# Substitutions in an antibody Fv designed against a cold-shock domain

The target was a cold-shock domain (CSD) protein from Actinomycetota, and the sequence used may represent only one domain of it. The binder was an antibody Fv of 236 residues.

Target sequence: MNGNVAEFDEAKGYGTVRTDDGRDLFFHCTRIADGSRTIAVGVNVEFEVVPGHNGRWEAIDICPC

Starting design: VH: EVQLVESGGGVVQPGRSLRLSCAASGFTFSEYDMHWVRQAPGKGPEWVAVINNEGDLSHSADSVKGRFTISRDNSFNTLYLQMNSLGPEDTAVYYCARDEGGSFGEVGPEVQSFWGQGTLVTVSS VL: QSVLTQPPSVSGAPGQRVTISCTGSSSNINAFNDVHWYQQLPGRAPKLLIFDDDKRPSGVPDRFSGSKSGTSASLAITGLQTEDEAYYYCQSTDIIRSEPVFGGGTKVTVL

Predicted structure:
């Protein structure tokens, strides 16, 4: 799945990816694929989506591509 | 009564494709995430894929990623599995199953996990 | 083989207690995920028996119970009956991939 980083709170360690069709999905910084735990807002990313907490789907394996 | 009926299984040669269907009845299909789970003869179940209730988000096992595609049509109460590039390792009974609470950890006390009776896929050279 | 490890078989006489173990890695069984159990009668699809480590769906007798400790879970069947002869599977969710994972199954034989 493709999109971009819409928000990232480095101090809290989480953010939002926006899919190409405009859906916003939560991610935790531990899901950034290179292990850096940080990512620039606005970068294009590839990611997988999984069922998450409270029945909400979340982004994992977030890779700047 | 909740019913899940799988179809489309059969015997195919390696490298071929099949499309499985799962007809749902007895519940509001569009409210539930849905799974495909397979079971090779004499083995435990292996999860294949999940699709959300709206049908716009999906996730699949690494063993089938890029080859299998889960989809749904909520207007026809039907779940699908498109299986491409089949190999002998894909031989199994394929079940559709209703997710009982979004994630597997959200099942309530009165909610039952429902599986269909399965459809057999045999990939033989 | 299977992601979760179960003994291939256990047996007991009618009225006895049997237990089935289910062991995984720290990402597969831990304090942050739940273990579920399924019963599969011969020629039938699996049916949910225990969910969320230790809860019974409506209609499941209280002689079936589940527990979890560390990276292992256990299903206990007390007052064993001939109709309990079946395969039993544990299932959890890998917390890294958020994917369901299953055991290889345990055949319960009633002597």
């Amino acid at each position: 799945m493709n999109g971009n980083v819409a928000e990232f709170d480095e101090a809290k360690g989480y953010g939002t990816v926006r899919t190409d069709d405009g859906r916003d999905l939560f991610f935790h910084c531990t899901r950034i694929a290179d292990g850096s735990r940080t990512i620039a807002v606005g970068v294009n990313v590839e990611f997988e989506v999984v069922p998450g907490h409270n029945g909400r789907w979340e982004a994992i394996d977030i890779c700047p591509c | 009564e909740v019913q899940l009926v799988e179809s489309g299984g059969g015997v195919v040669q390696p490298g071929r494709s099949l499309r499985l269907s799962c007809a749902a009845s007895g519940f509001t299909f569009s409210e539930y995430d849905m799974h495909w789970v397979r079971q090779a003869p004499g083995k435990g179940p292996e999860w294949v894929a999940v699709i959300n209730n709206e049908g716009d988000l999906s996730h699949s096992a690494d063993s089938v990623k890029g080859r299998f595609t889960i989809s749904r049509d909520n207007s026809f109460n039907t779940l699908y599995l498109q299986m491409n590039s089949l190999g002998p390792e894909d031989t199994a009974v394929y079940y559709c199953a209703r997710d009982e609470g979004g994630s597997f950890g959200e099942v309530g006390p009165e909610v039952q996990s429902f599986w269909g009776q399965g459809t057999l896929v045999t990939v033989s050279s | 083989q299977s992601v979760l490890t179960q003994p291939p078989s256990v047996s007991g006489a009618p009225g006895q207690r049997v237990t089935i173990s289910c062991t995984g890695s720290s990402s597969n069984i831990n304090a942050f995920n739940d273990v579920h159990w399924y019963q599969q009668l011969p020629g039938r699809a699996p049916k949910l028996l225990i969910f969320d480590d230790d809860k019974r769906p409506s209609g499941v007798p209280d002689r079936f119970s589940g527990s979890k400790s560390g990276t292992s879970a256990s299903l206990a069947i007390t007052g064993l009956q001939t109709e309990d002869e079946a395969y039993y599977y544990c299932q959890s969710t890998d917390i890294i991939r958020s994917e369901p994972v299953f055991g290889g199954g345990t055949k319960v034989t009633v002597l």

The site lay mainly on the target's β-strands, where V49, V50, P51 and W57 offered a largely nonpolar surface, with charged residues such as R23 and R31 nearby. Residues are numbered sequentially along each chain, not by an antibody scheme. All structures and changes in binding came from computation, and none was measured. Each variant was built on the best design so far, called the template.

## 1. Heavy-chain G108->S and light-chain F32->L

The change was heavy-chain G108->S with light-chain F32->L, and the predicted effect was a tighter hold on the target. Neither original residue made a steady contact. Afterwards, S108 in CDR-H3 still made none, while L32 in CDR-L1 only grazed target H53 and N54. These contacts did not explain the gain or show which substitution produced it. Both were carried into the new template.

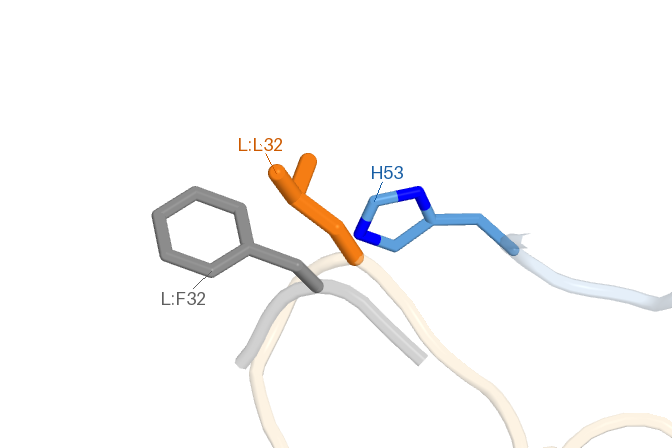
Light-chain F32->L near target H53, with the old binder laid onto the new pose, the old side chain gray, the new one orange and the target blue. These views use one predicted model apiece and draw its polar contacts as dashes; the text follows the consensus of the predictions, so the two can differ.

## 2. Heavy-chain L57->I and light-chain S98->T

Upon heavy-chain L57->I and light-chain S98->T, the complex was predicted to form about as readily as before. Isoleucine in CDR-H2 lay against target M1, V49 and W57, as leucine had, and threonine in CDR-L3 kept serine's contact with target V50. Elsewhere, light-chain L32 settled against target H53, and light-chain T93 met target G55 and hydrogen-bonded to its backbone, without evident benefit. The template was unchanged.

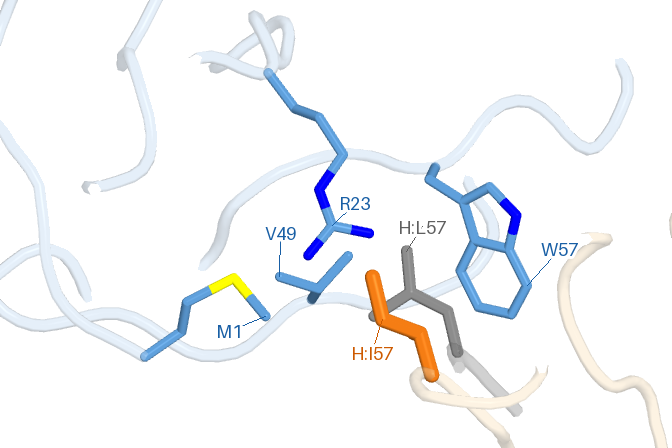
Heavy-chain L57->I among target M1, R23, V49 and W57.

## 3. Heavy-chain L57->I and light-chain I95->D

If heavy-chain L57->I and light-chain I95->D were made together, binding would be expected to suffer severely. In the template, light-chain I95 rested against target H53 and made a backbone hydrogen bond to target R31. The variant could not be placed reliably on the target. Since L57->I had been tolerated in variant 2, the likelier cause was aspartate, whose charge is costly to shield from water at a packing position. Neither substitution was kept.

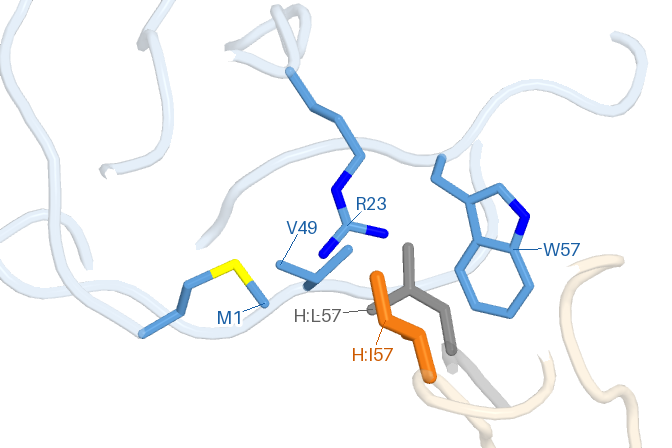
Heavy-chain L57->I, shown with target M1, R23, V49 and W57.

## 4. Heavy-chain D33->S and N52->Q

Heavy-chain D33->S and N52->Q, compared with the template, produced far looser predicted binding. Both original residues engaged target W57, D33 in CDR-H1 through a hydrogen bond and N52 in CDR-H2 through packing. No dependable arrangement of the new complex emerged. Serine may have been too short to reach the indole NH, or the longer glutamine may have crowded the ring. The pair was discarded.

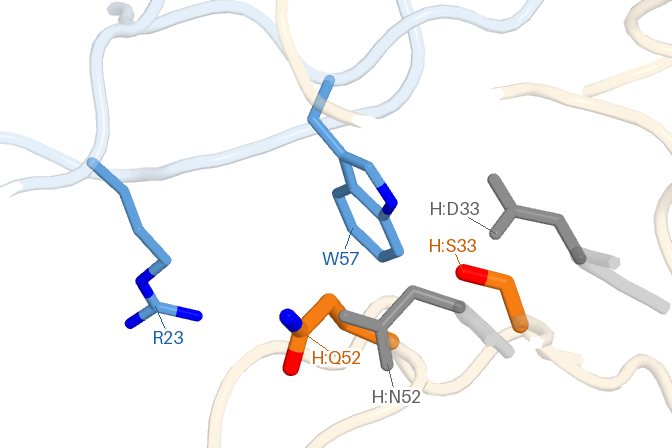
Heavy-chain D33->S and N52->Q beside target R23 and W57.

## 5. Heavy-chain H59->F

The substitution was heavy-chain H59->F, and its computed effect was a looser hold. Histidine in CDR-H2 had touched both target V50 and P51, whereas phenylalanine reached only V50. The binder also shifted, and light-chain S98 gained a hydrogen bond to target R31. A more hydrophobic ring might seem suited to this patch, but histidine's smaller size or polarity apparently fitted better, and H59 stayed.

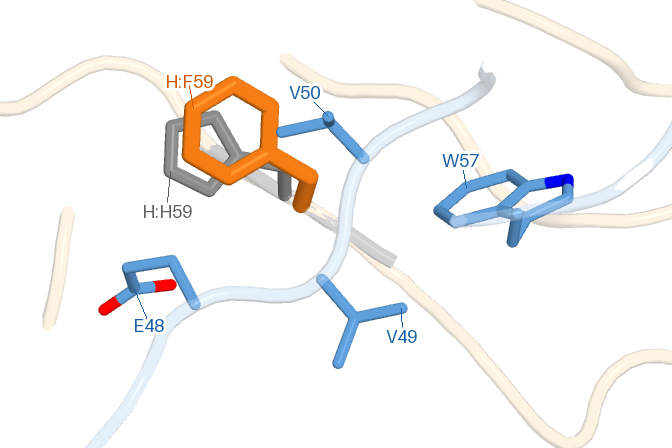
Heavy-chain H59->F near target E48, V49, V50 and W57, with the old binder laid onto the new pose.

## 6. Heavy-chain D33->K and light-chain N33->L

Upon heavy-chain D33->K and light-chain N33->L, the modelled complex formed far less readily. The aspartate had hydrogen-bonded to target W57, and the asparagine, in CDR-L1, to the backbone of target N54. Lysine cannot accept the first bond, and a leucine side chain cannot make the second. Either loss could have mattered, but the variant's position was too uncertain to inspect. The template was retained.

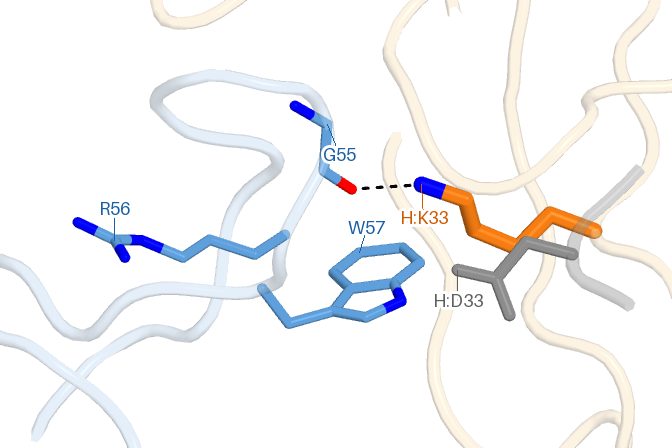
Heavy-chain D33->K near target G55, R56 and W57.

## 7. Heavy-chain D33->V and light-chain S98->L

Were heavy-chain D33->V and light-chain S98->L introduced, predicted binding would be greatly compromised. Valine offered no hydrogen-bond acceptor for target W57, and leucine added bulk where serine had met target V50. With no trustworthy model of the complex, the two effects could not be separated. Neither substitution went forward.

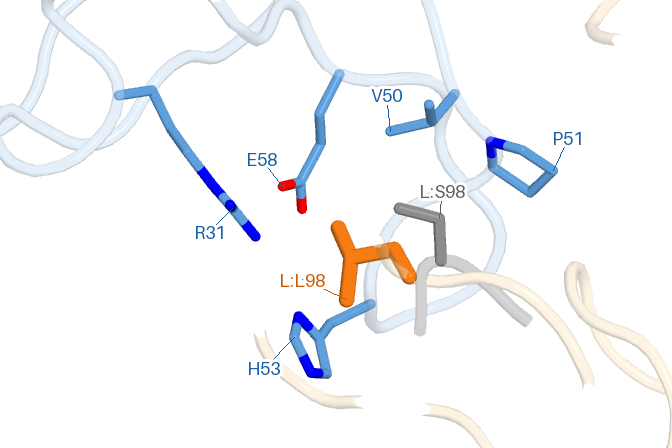
Light-chain S98->L with target R31, V50, P51, H53 and E58.

## 8. Light-chain S98->R

Light-chain S98->R gave predicted binding roughly equivalent to the template's. The binder shifted, and arginine kept the contact with target V50 while adding a hydrogen bond to the backbone of target P51 and a salt bridge with target E58. It also brought positive charge close to target R31, which may have offset those gains. Serine was retained.

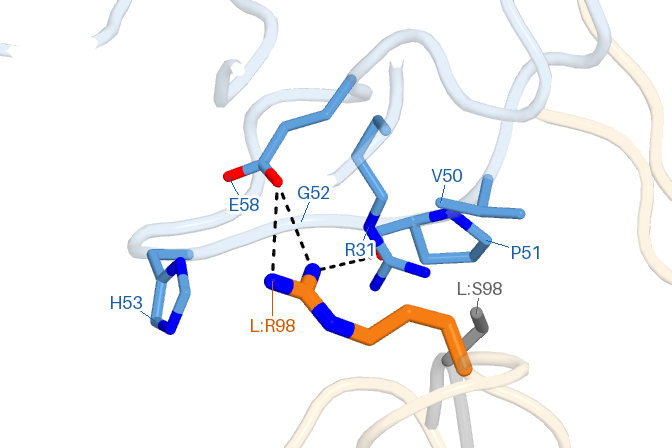
Light-chain S98->R among target R31, V50, P51, G52, H53 and E58.

## 9. Heavy-chain N52->A

The change was heavy-chain N52->A, and the predicted hold was neither clearly tighter nor looser. Alanine still lay against target W57, suggesting that the amide was dispensable. The salt bridge from heavy-chain E54 to target R23 was lost, while light-chain L32 gained packing with target H53 and light-chain T93 a hydrogen bond to the backbone of target G55. The template stood.

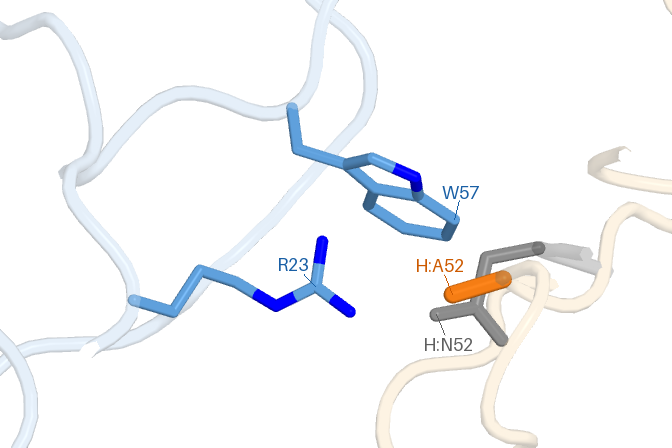
Heavy-chain N52->A beside target R23 and W57.

## 10. Heavy-chain D33->Y

Upon heavy-chain D33->Y, the complex was predicted to form far less readily. No convincing bound arrangement was found, and here the loss belonged to a single substitution. A short carboxylate is well suited to accept a hydrogen bond from target W57, whereas tyrosine probably put a bulky ring in its place and held its hydroxyl too far out. Aspartate was kept.

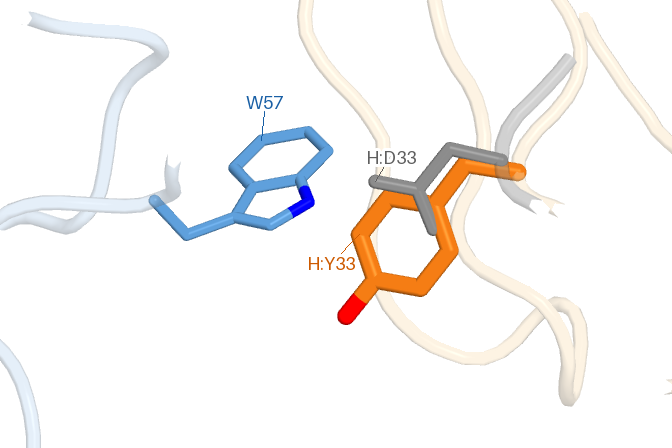
Heavy-chain D33->Y at target W57, with the variant laid onto the template's pose.

## 11. Heavy-chain D33->F and V50->I

If heavy-chain D33->F and V50->I were made, binding would be expected to weaken greatly. Both original residues met target W57, the aspartate by its hydrogen bond and the CDR-H2 valine by packing. The variant's placement was unresolved. Loss of the acceptor fitted the earlier results, although crowding by isoleucine could not be excluded. Both substitutions were dropped.

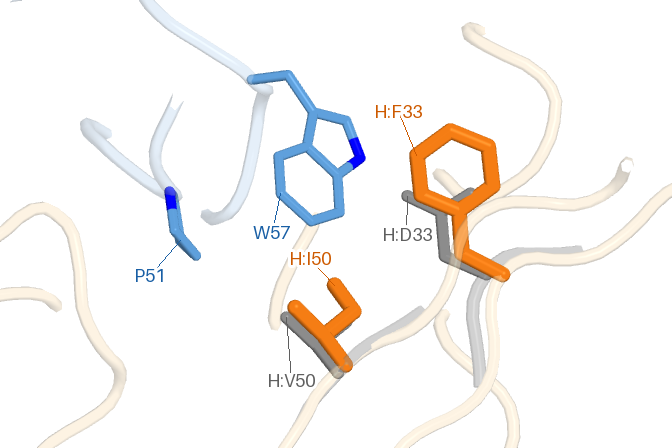
Heavy-chain D33->F and V50->I near target P51 and W57, with the variant laid onto the template's pose.

## 12. Heavy-chain S58->K and light-chain I95->V

Heavy-chain S58->K with light-chain I95->V produced tighter computed binding than the template. Lysine in CDR-H2 merely brushed target W57, as serine had. Valine preserved the backbone hydrogen bond to target R31 and the packing with H53, and also reached target G52. The smaller side chain may have let CDR-L3 sit closer, though neither substitution was tested alone. Both entered the template.

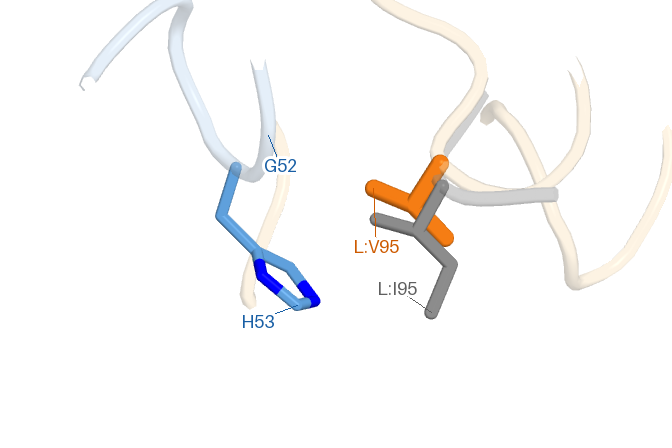
Light-chain I95->V beside target G52 and H53.

## 13. Light-chain P100->F

The substitution was light-chain P100->F, and the predicted effect was a tighter hold. Proline at this CDR-L3 position had made no lasting contact, whereas phenylalanine lay against target P51 and G55. Proline rings and exposed glycine backbone make good partners for an aromatic face, and this packing apparently outweighed the loss of a backbone hydrogen bond between heavy-chain G102 and target N54. The variant became the template.

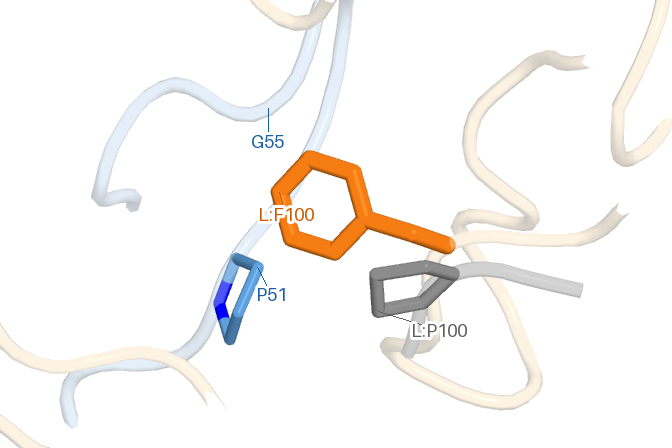
Light-chain P100->F with target P51 and G55.

## 14. Heavy-chain E54->L

Upon heavy-chain E54->L, the modelled complex formed about as readily. Glutamate in CDR-H2 had made a salt bridge with target R23, which leucine scarcely reached. The bridge seemed to contribute little, perhaps because heavy-chain D56 also paired with that arginine. The substitution was not adopted.

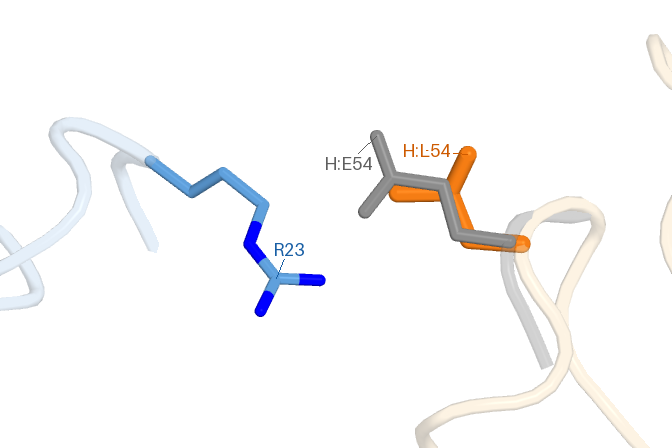
Heavy-chain E54->L beside target R23.

## 15. Heavy-chain N52->W and K58->I

Were heavy-chain N52->W and K58->I made, predicted binding would be severely compromised. Tryptophan extended the contact with target W57 to M1, R23, L25 and V49, while isoleucine lost lysine's faint touch on W57. Target R23 exchanged its salt bridges with heavy-chain E54 and D56 for one with heavy-chain D33 and a hydrogen bond to heavy-chain N53. Light-chain D34 also lost a hydrogen bond to target N54. The large ring plausibly disturbed this polar network, but its role was not isolated. The template was kept.

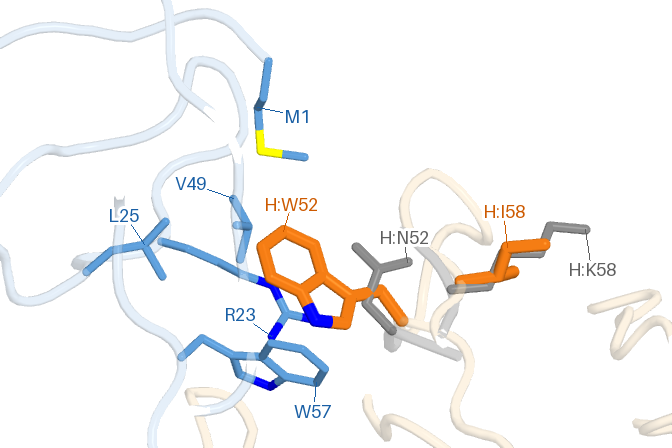
Heavy-chain N52->W and K58->I with target M1, R23, L25, V49 and W57, the old binder laid onto the new pose.

## 16. Light-chain S98->A

Light-chain S98->A, compared with the template, produced about equivalent predicted binding. Alanine met target V50 as serine had, so the hydroxyl appeared unnecessary. This agreed with the tolerance of threonine and arginine at the same position. The template did not change.

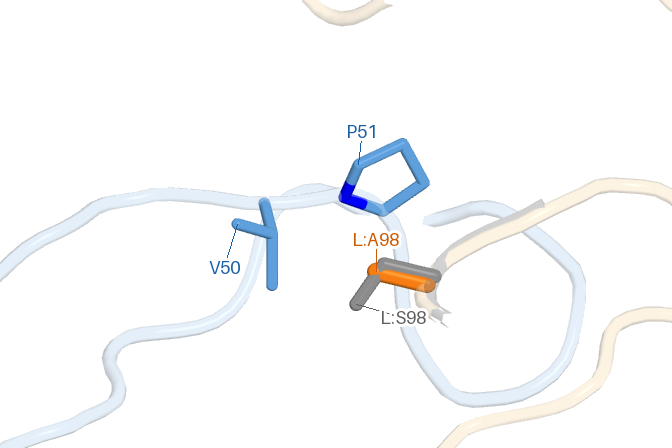
Light-chain S98->A near target V50 and P51.

## 17. Heavy-chain E54->K and light-chain N33->K

The change was heavy-chain E54->K with light-chain N33->K, and the computed hold was looser. The heavy-chain substitution removed a salt bridge to target R23. Light-chain N33 had rested on target H53 and hydrogen-bonded to the backbone of N54, but lysine only skimmed N54, and neighbouring light-chain D34 lost its hydrogen bonds and packing with that residue. Because variant 14 had shed the salt bridge harmlessly, disruption of CDR-L1 was the likelier cause, although a positive charge at heavy-chain position 54 may also have hurt. Neither substitution was kept.

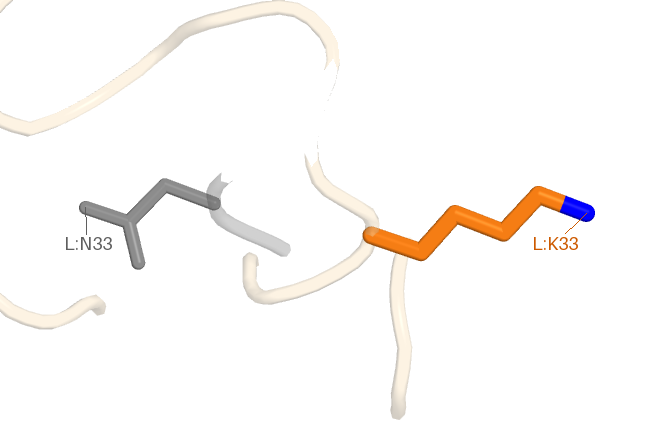
Light-chain N33->K, with the old binder laid onto the new pose.

## The final design and the preferences of the target

The best design was variant 13, which carried heavy-chain G108->S and S58->K and light-chain F32->L, I95->V and P100->F. Its predicted binding was far better than that of the starting design, although its interface was modelled with only moderate confidence.

Final design: VH: EVQLVESGGGVVQPGRSLRLSCAASGFTFSEYDMHWVRQAPGKGPEWVAVINNEGDLKHSADSVKGRFTISRDNSFNTLYLQMNSLGPEDTAVYYCARDEGGSFGEVSPEVQSFWGQGTLVTVSS VL: QSVLTQPPSVSGAPGQRVTISCTGSSSNINALNDVHWYQQLPGRAPKLLIFDDDKRPSGVPDRFSGSKSGTSASLAITGLQTEDEAYYYCQSTDVIRSEFVFGGGTKVTVL

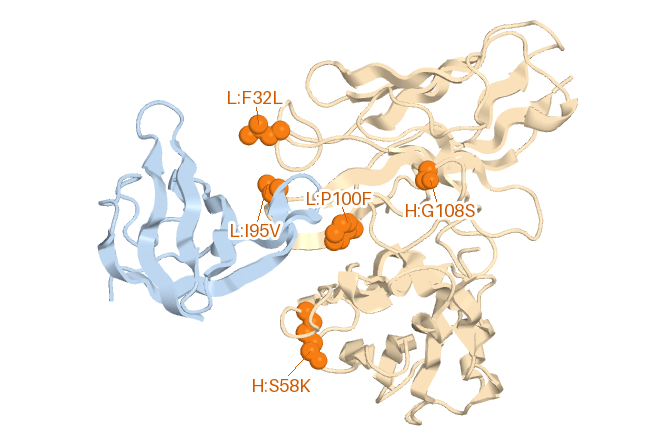
The whole final complex, with the target pale blue, the binder pale orange and the side chains that differ from the start as orange spheres.

The predictions favored a heavy chain fitted closely around target W57. Heavy-chain D33 supplied a short hydrogen-bond acceptor, and every variant that replaced it fared far worse, though only tyrosine was tested alone. Around it, the favored heavy-chain residues were aliphatic at 50 and 57, small at 52, and histidine rather than phenylalanine at 59. Acidic heavy-chain E54 and D56 paired with target R23, although E54 could give way to leucine.

On the light chain, the predictions favored close coverage of target P51 through G55. This came from an aromatic ring at light-chain position 100, aliphatic residues at 32 and 95, and polar N33 and D34 hydrogen-bonded to target N54. Light-chain position 98 accepted several side chains without gain. Judging from paired substitutions, the changes to avoid were added bulk at heavy-chain 52, an acid at light-chain 95 and replacement of light-chain N33. Extra contacts alone did not ensure tighter predicted binding, and the clearest single gain came from adding packing at a position that had made none.